The target here is a CBS domain-containing protein from Flavobacteriaceae, possibly a single domain of it. The site poses a mixed chemical problem. Lysines crowd its helices (K77, K80, K81, K87), with one acidic residue, E32, off to the side. Among the charges sit a greasy residue, L84, and a loop edge, T90, P91 and A92, that offers small nonpolar surface. A binder has to answer the positive charge without giving up the close packing that L84 and P91 invite.

Target sequence: MEKAAFLEAHVFTDLKKIENKSTQEDIHLFSETDFQTILERVEHFGIGIFTITSWLDGKTSGVCTHEEFKRKTTDSKWYKKAFLTFKTATPAMSYTATYKVSARLLAR

The starting point was a minibinder of 81 residues, built as three helices.

Starting design: SNFDEVVRYRVRAARNMKSPEERRRFIREREDELKEAKKELKEVQESKAGGEESEEEKKRDEEIYQRIILFATTILEKLQQ

Backbone model:
């Protein structure tokens, strides 16, 4: 199974992608509430996150990487801390992320 | 400060929500954030045995979670007024 198909079936299902011309084709924008659900699903599957980007009014507002937190992509403490911090910084932002899906998950 | 402005914005947005269900979800999200931040703060404060974490990193993490706790608490208190 391809990475994009896995994410659509298990991570993005029933969530609403926000249209944004500034994002790359394979990078999807979600509301704060939907992104919380994404992080819960990502943790459940053991999916890693490289980068979280926050967006306000169609433009990037902030960026965090797992490397800045000195944590592995799959360590949920880094992306949970990053998301909590974003929520205190600017209201009503939307979010994109880049994901690491292991070959084992894709073989299922 | 930006903290106070973000708090006021979120309280105003919650008060303007059209349905009781949306407002209850908003409140639950703040309560869940508060619970998580308290748990993480306790873990950071109890992690003194961590060999590679500097005191600066630990203090920064404590400040982050303390700010999140204050943020969520302030919003919840204002919505009860």
């Amino acid at each position: 199974m391809e990475k994009a198909a896995f994410l659509e079936a298990h991570v993005f299902t029933d969530l609403k992608k926000i249209e944004n011309k500034s994002t790359q084709e394979d990078i999807h924008l979600f509301s704060e509430t939907d992104f919380q659900t994404i992080l819960e699903r990502v943790e459940h599957f053991g999916i890693g996150i490289f980068t979280i980007t926050s967006w306000l009014d169609g433009k990037t507002s902030g960026v965090c990487t797992h490397e800045e937190f000195k944590r592995k992509t799959t360590d949920s403490k880094w992306y949970k801390k990053a998301f909590l911090t974003f929520k205190t910084a600017t209201p009503a932002m939307s979010y994109t992320a880049t994901y690491k899906v292991s070959a084992r998950l894709l073989a299922r | 400060s930006n903290f106070d402005e973000v708090v006021r914005y979120r309280v105003r947005a919650a008060r303007n929500m059209k349905s009781p269900e949306e407002r209850r979800r908003f409140i639950r999200e703040r309560e869940d954030e508060l619970k998580e931040a308290k748990k993480e703060l306790k873990e950071v404060q109890e992690s003194k045995a961590g060999g590679e974490e500097s005191e600066e990193e630990k203090k920064r993490d404590e400040e982050i979670y303390q700010r999140i706790i204050l943020f969520a608490t302030t919003i919840l208190e204002k919505l009860q007024q």

In its modelled complex, helix 1 laid V6, Y9 and R10 along P91, and R10 also paired with E32. Helix 2 set a row of acids near the lysines, with E33 facing K87 and E43 facing K77. Helix 3 brought D61 and Y65 to K81, I68 to L84, and F71 to K87 and T88. Every structure and every outcome below was computed, not measured in a laboratory. Each variant was compared with the current lead, the best design up to that point.

### Variant 1: A37S, Q45E

Both swaps sat on helix 2. Neither A37 nor Q45 had a steady contact with the target. Computed binding went up, by a plain margin, and both swaps were carried into the current lead. S37 only grazed the target's L84, and E45 still touched nothing steadily. Elsewhere, the binder's R60 gained a hydrogen bond to the backbone of E68, and R67 gained one to T88. The contacts don't show which swap mattered, or how either would have prompted those changes on helix 3.

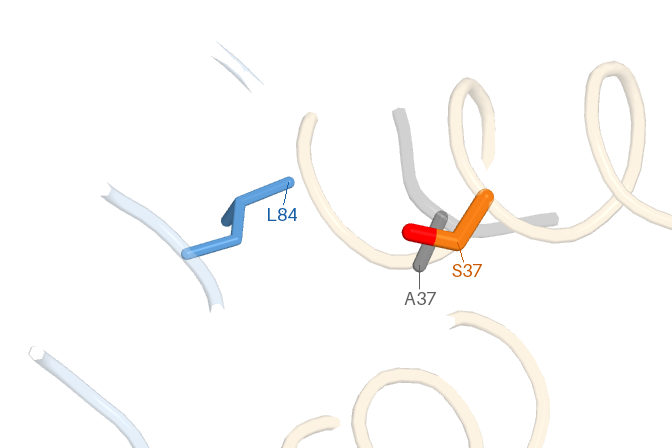
Close-up of A37S, with the old side chain in gray, the new one in orange and the target's L84 in blue. The close-ups each come from a single predicted structure, whose polar contacts are dashed; the text counts only contacts that most of the models share.

### Variant 2: I68R, F71L

These swaps fell on helix 3. I68 packed against the target's L84, and F71 against T88. The pair was expected to hurt badly, and the current lead stayed as it was. The model found no dependable placement for this variant, so there were no new contacts to read. A likely factor is the positive charge of R68, brought to a greasy contact in a neighborhood already full of lysines. F71L changed at the same time, so its share is unknown.

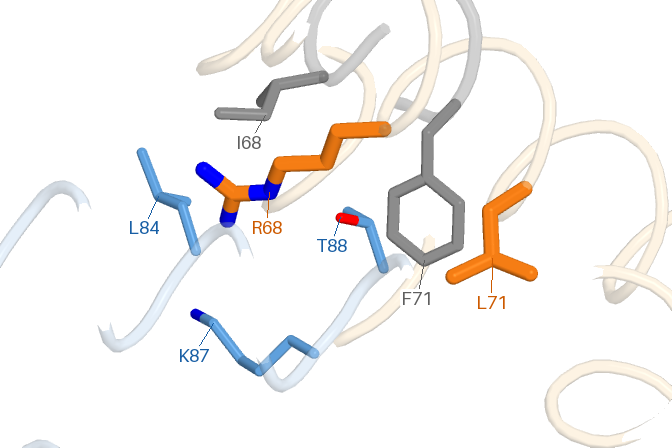
Close-up of I68R and F71L, with the target's L84, K87 and T88.

### Variant 3: D61V, Y65N

Two helix 3 residues that met the target's K81 were changed together. D61 packed on that lysine and formed a salt bridge with it, while Y65 packed on it. The predicted effect was negative, and the lead was kept. V61 lost steady contact altogether; N65 made a hydrogen bond to K81. E40 picked up a salt bridge with K81, but E33 lost its own with K87, and R10 came away from P91. Losing the acid at 61 probably cost something, since valine has no charge to offer a lysine.

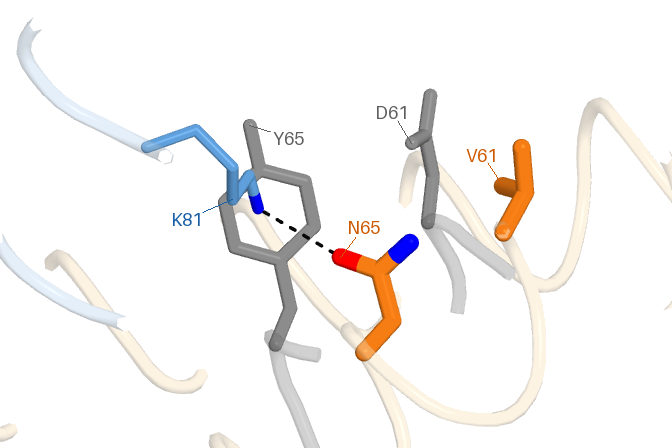
Close-up of Y65N and D61V, with the target's K81.

### Variant 4: V6I, E43K

V6, on helix 1, packed against the target's T88 and P91. E43, on helix 2, held a salt bridge with K77. With both swapped, computed binding went down, and the variant was set aside. I6 still packed, now on A89 and P91, so the greasy contact survived in altered form. K43 had no steady contact, and the neighboring E40 lost its salt bridge with K77 as well. The likelier trouble is the charge reversal at 43, which set a lysine near a lysine, though V6I was not tested alone.

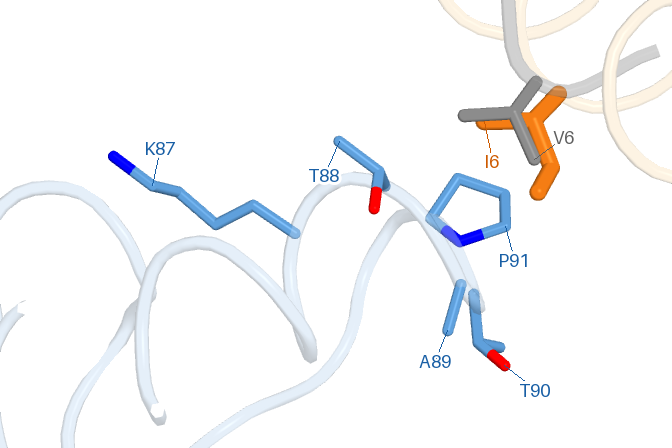
Close-up of V6I, with the target's K87, T88, A89, T90 and P91.

### Variant 5: E29I, I64W

E29, on helix 2, only brushed the target's Q36, and I64, on helix 3, made slight contact with K81 and T85. These looked like places with room for more packing. The swaps were expected to hurt, and by a wide margin, so the lead did not change. Yet the new residues did touch the target: I29 packed on T33 and Q36, and W64 on K81. Meanwhile R10 lost both its hydrogen bond to the backbone of K87 and its packing on P91, and E40 lost its salt bridge with K77. Perhaps the bulk of tryptophan disturbed contacts elsewhere. Added packing did not amount to better predicted binding.

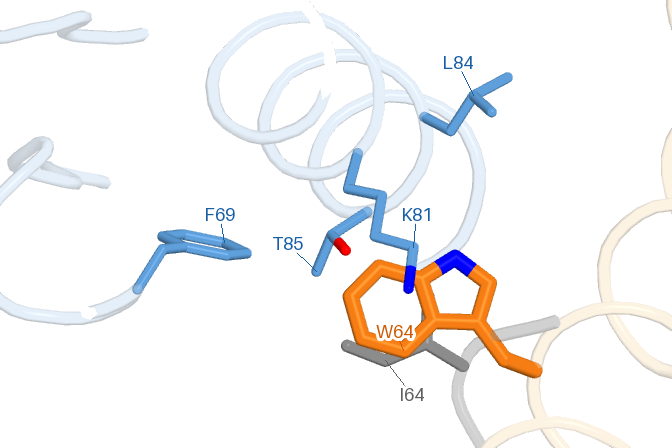
Close-up of I64W, with the target's F69, K81, L84 and T85.

### Variant 6: E40P, Y65F

E40, in helix 2, packed on the target's K77 and formed a salt bridge with it. Y65, in helix 3, packed on K81. The predicted effect was strongly negative, and the lead carried on unchanged. No trustworthy complex came out of the modelling. Proline is a poor fit inside a helix, and this one also removed an acid that faced a lysine, so E40P is the natural suspect. Whether F65 would have been tolerated alone can't be told from this pair.

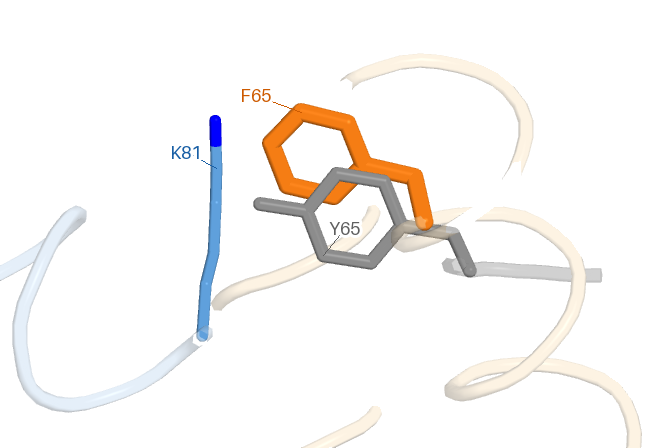
Close-up of Y65F, with the target's K81.

### Variant 7: R10F, R25A

R10, on helix 1, did three jobs: a salt bridge with the target's E32, a hydrogen bond to the backbone of K87, and packing on P91. R25, on helix 2, had no steady contact. Computed binding went down sharply, and neither swap was kept. The binder could not be placed on the target with any confidence. Phenylalanine might have kept some packing near P91, but it has no charge to pair with E32, which probably counted against it.

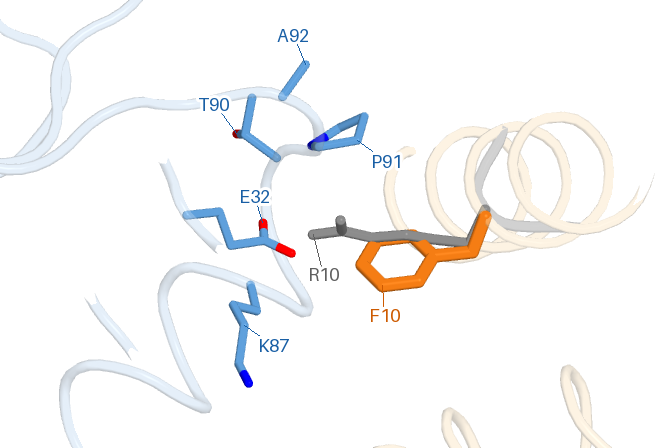
Close-up of R10F, laid onto the earlier design's pose, with the target's E32, K87, T90, P91 and A92.

### Variant 8: N2L, E33Q

N2, near the start of helix 1, made a hydrogen bond to the backbone of the target's A89. E33, on helix 2, packed on L84 and formed a salt bridge with K87. The double swap was expected to hurt a great deal, and the current lead remained in place. The modelled pose was too uncertain to interpret. Glutamine is close to glutamate in size but carries no charge, so the salt bridge with K87 could not be kept. Leucine, for its part, cannot replace the hydrogen bond of N2 with its side chain.

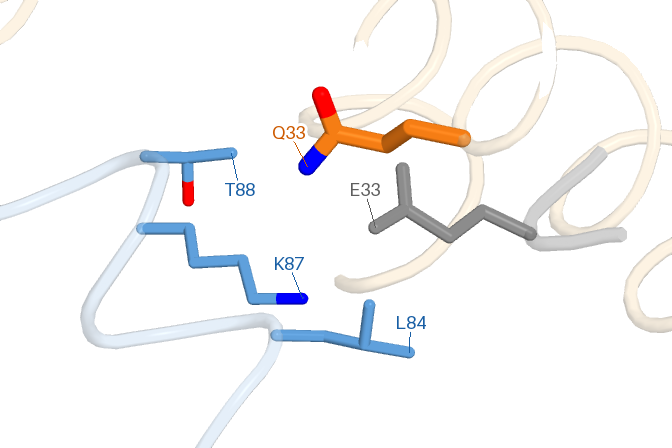
Close-up of E33Q, with the target's L84, K87 and T88.

### Variant 9: E33M, F71H

Here E33 was swapped again, this time for a greasy residue, alongside F71 on helix 3. E33 packed on the target's L84 and bridged to K87; F71 packed on T88. The predicted effect was negative and large, so the lead held. M33 did pack on L84 and K87, and H71 stayed on T88. But the salt bridge at 33 was gone, and E40 and E43 both lost theirs with K77. Keeping the packing without the charge was apparently not enough, although F71H may have contributed.

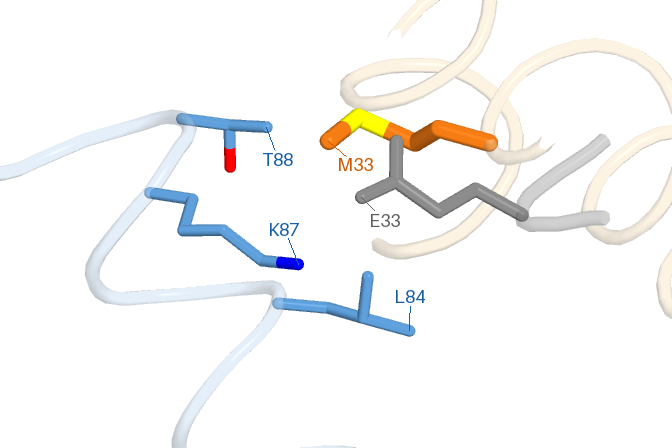
Close-up of E33M, with the target's L84, K87 and T88.

### Variant 10: S37A, I68Q

S37A returned a helix 2 position to its starting residue, giving up only a grazing contact with the target's L84. I68, on helix 3, packed on that same leucine. Computed binding went down by a large margin, and the lead was retained. Q68 still packed on L84, and I64 and Y65 now reached it too. Against that, N2 lost its hydrogen bond to the backbone of A89, and R10 lost its packing on P91. A polar amide is a weaker partner for leucine than a greasy side chain, which may be part of the answer.

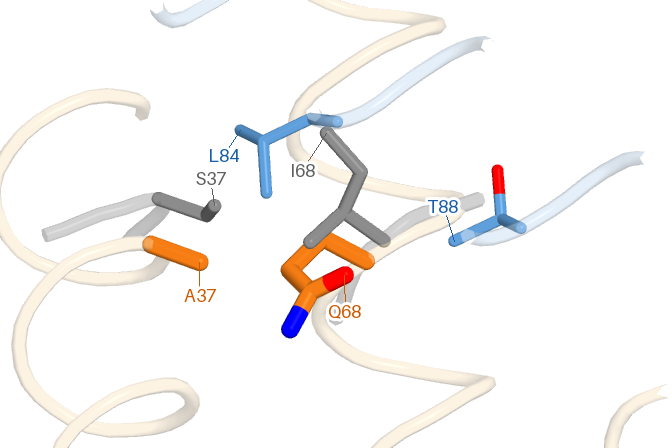
Close-up of I68Q and S37A, with the target's L84 and T88.

### Variant 11: E33N, E40N

Two helix 2 acids became neutral together. E33 packed on the target's L84 and bridged to K87, while E40 packed on K77 and bridged to it. The pair was expected to hurt, plainly though not drastically, and was not adopted. N33 was well occupied, packing on L84, K87 and T88 with a hydrogen bond to K87. N40 did no more than skim L84. The loss of two negative charges beside lysines is the simplest explanation; the polar contact at 33 evidently did not make up for it.

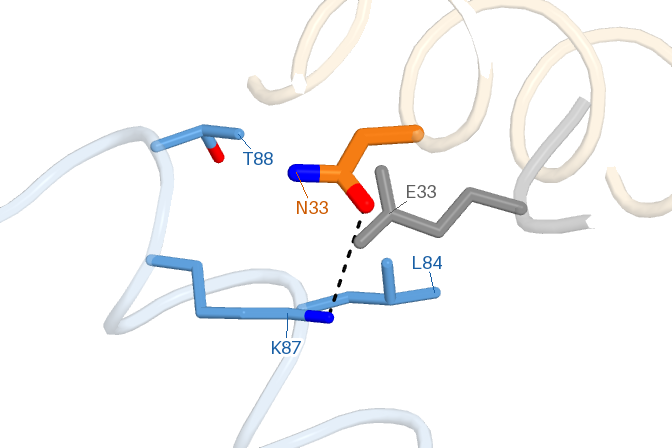
Close-up of E33N, with the target's L84, K87 and T88.

### Variant 12: R10K, Y65M

R10 paired with the target's E32, hydrogen-bonded to the backbone of K87 and packed on P91. Y65 packed on K81. On balance the predicted effect was negative, and the lead stayed put. K10 kept the salt bridge with E32 but none of the other contacts, and M65 still packed on K81. E40 shifted its salt bridge from K77 to K81, and E43 lost its own with K77. Those weakened charge pairs may account for the drop, but the contacts don't say which swap brought it about.

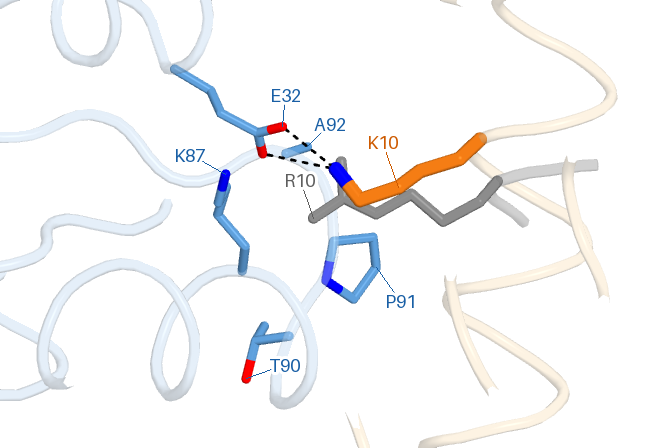
Close-up of R10K, with the target's E32, K87, T90, P91 and A92.

### Variant 13: N2I, E33Q

This variant paired E33Q with a different greasy residue at position 2. N2 had its hydrogen bond to the backbone of the target's A89, and E33 its packing on L84 and salt bridge with K87. Computed binding again went down heavily, and the lead was untouched. No clear pose emerged. As with N2L, a polar side chain gave way to a greasy one while the charge at 33 disappeared, so the two losses remain tangled.

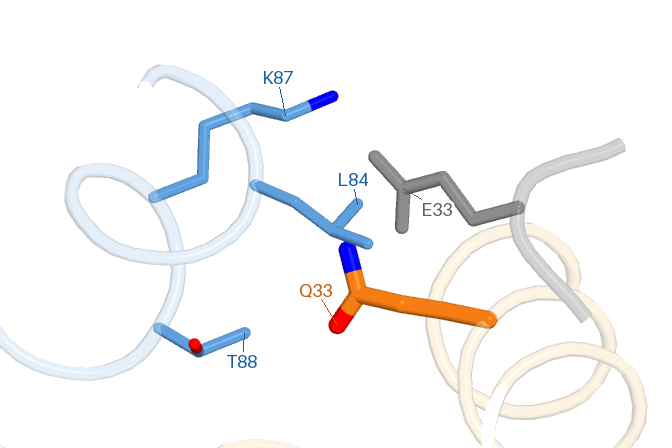
Close-up of E33Q, with the target's L84, K87 and T88.

### Variant 14: R10Q, E33P

R10 supplied the salt bridge with the target's E32, the hydrogen bond to the backbone of K87 and the packing on P91. E33 packed on L84 and bridged to K87. The two swaps were expected to hurt severely, and the lead went forward without them. The model could not settle on a binding mode. Both charges vanished, and proline is likely to disturb helix 2, so several causes are plausible at once.

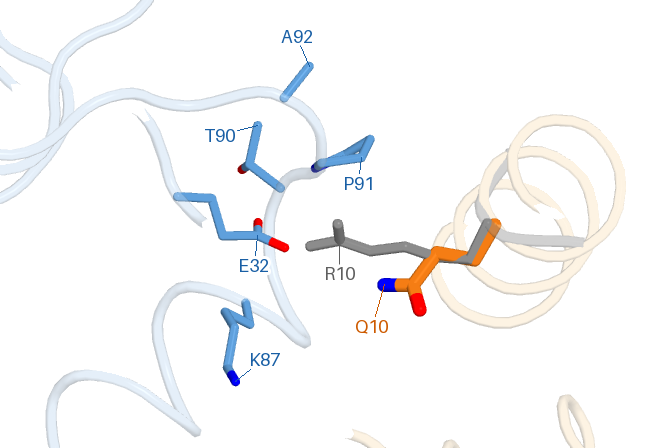
Close-up of R10Q, laid onto the earlier design's pose, with the target's E32, K87, T90, P91 and A92.

### Variant 15: N2E, R10F

Both swaps sat on helix 1. N2 hydrogen-bonded to the backbone of the target's A89, and R10 held E32, the backbone of K87 and P91. The predicted effect was strongly negative, leaving the lead as before. Once more, no pose was firm enough to read. R10F removed the positive charge that faced E32, the probable weak point, while the effect of an acid at position 2 stayed hidden behind it.

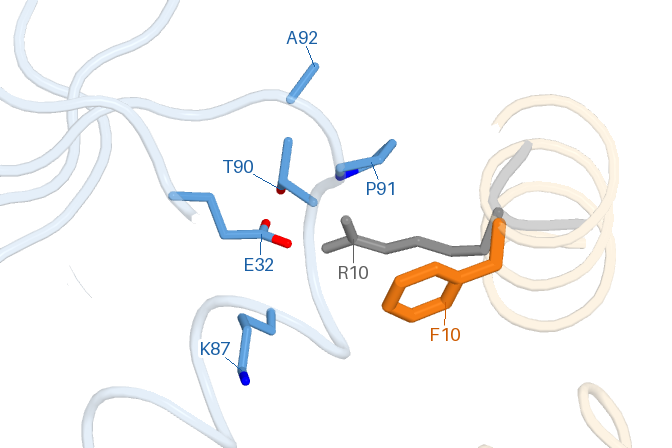
Close-up of R10F, laid onto the earlier design's pose, with the target's E32, K87, T90, P91 and A92.

### Variant 16: N2F, E40A

N2 gave up its hydrogen bond to the backbone of the target's A89 for an aromatic ring, and E40 its packing and salt bridge with K77 for a small nonpolar side chain. Computed binding went down by a wide margin, and the lead survived. F2 did pack on A89, but A40 had no steady contact, and E43 lost its salt bridge with K77 too. With both acids disengaged, K77 was left without a charge partner, a reasonable if unproven explanation.

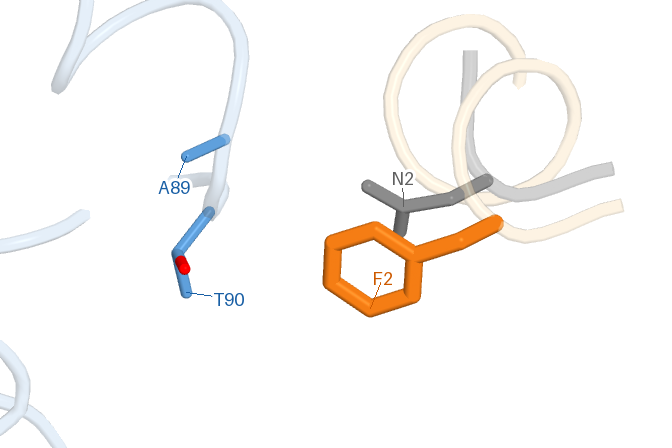
Close-up of N2F, with the target's A89 and T90.

### Variant 17: R25A, E33P

R25 had no steady contact with the target, whereas E33 packed on L84 and bridged to K87. Together the swaps were expected to hurt, again by a large amount, and were dropped. The complex could not be modelled with confidence. Proline within helix 2, in place of a working acid, is the more likely culprit, but R25A was never separated from a riskier partner.

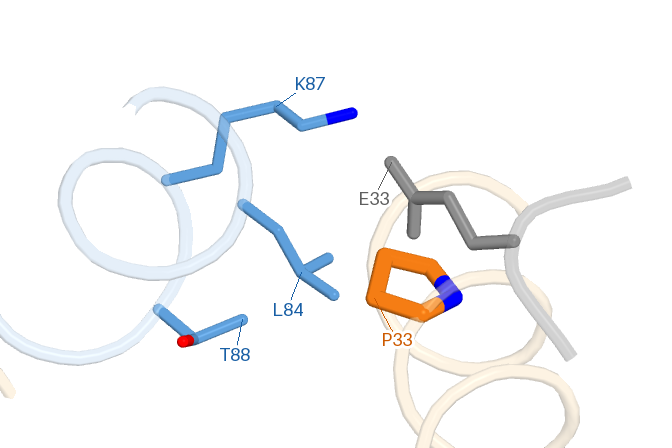
Close-up of E33P, with the target's L84, K87 and T88.

### Variant 18: R10K, I68A

R10K returned with a new partner. R10 held the target's E32, the backbone of K87 and P91; I68 packed on L84. Computed binding went up plainly, and both swaps joined the current lead. K10 kept only the salt bridge with E32, and A68 still packed on L84. V6 gained packing on T90, R25 a hydrogen bond to T37, and Y65 packing on L84. Alanine is small and nonpolar, so it may have suited the crowded leucine. Yet Y65 had also reached L84 beside Q68, so that contact alone does not explain the gain.

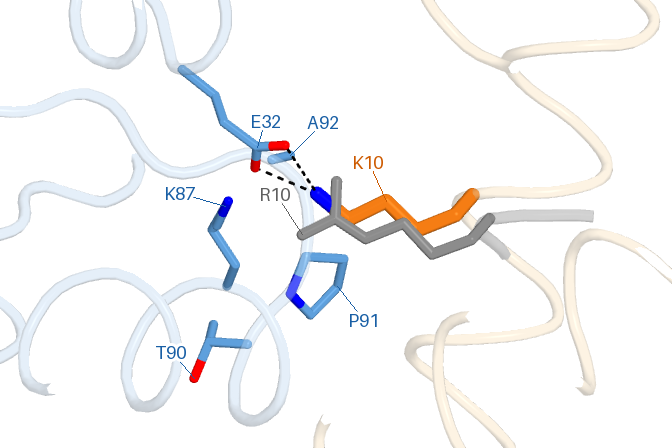
Close-up of R10K, with the target's E32, K87, T90, P91 and A92.

### The overall best

The last variant was the best design overall. It carried A37S, Q45E, R10K and I68A, and its computed binding was far better than that of the starting design.

Final design: SNFDEVVRYKVRAARNMKSPEERRRFIREREDELKESKKELKEVEESKAGGEESEEEKKRDEEIYQRAILFATTILEKLQQ

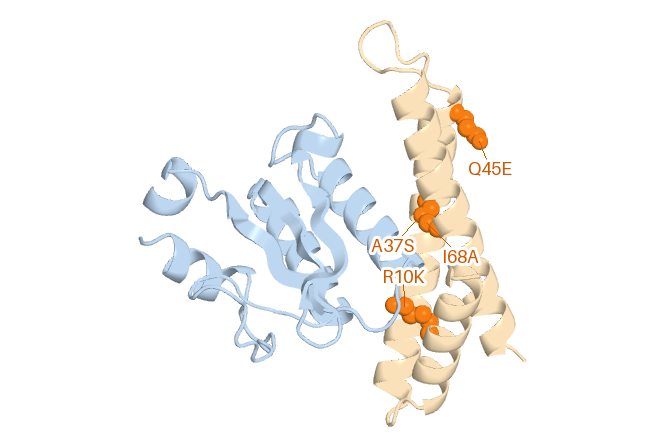
The whole final complex, with the target in pale blue, the binder in pale orange, and the side chains that differ from the start as orange spheres.

### What this target wants

The predictions favor acids on helix 2 facing the target's lysines. In the final model E33 met K87, E36 met K80, and E40 and E43 met K77. Every replacement tried at 33, 40 or 43 lowered computed binding, whether polar, greasy or proline, though always alongside a second swap. On helix 3, D61 played the same part for K81, and its one replacement, valine, also came with a loss.

Position 10 wants a positive charge for E32. Lysine served in the final design but not beside Y65M, so its partners matter; phenylalanine and glutamine appeared only in variants that fared far worse. Position 68 favors a small, nonpolar side chain against L84, with arginine and glutamine to be avoided. Y65 and F71 are best left aromatic as they are, since every variant that changed either one lost ground. V6 and Y9 cover the P91 edge, where a greasy or aromatic side chain fits; Y9 was never varied. N2 is safest kept, although its swaps were never tested alone.

Above all, new packing did not pay when charge pairs were lost elsewhere. What the predictions favor is to keep the acids on the lysines, keep a positive charge on E32, and fit modest nonpolar side chains around L84.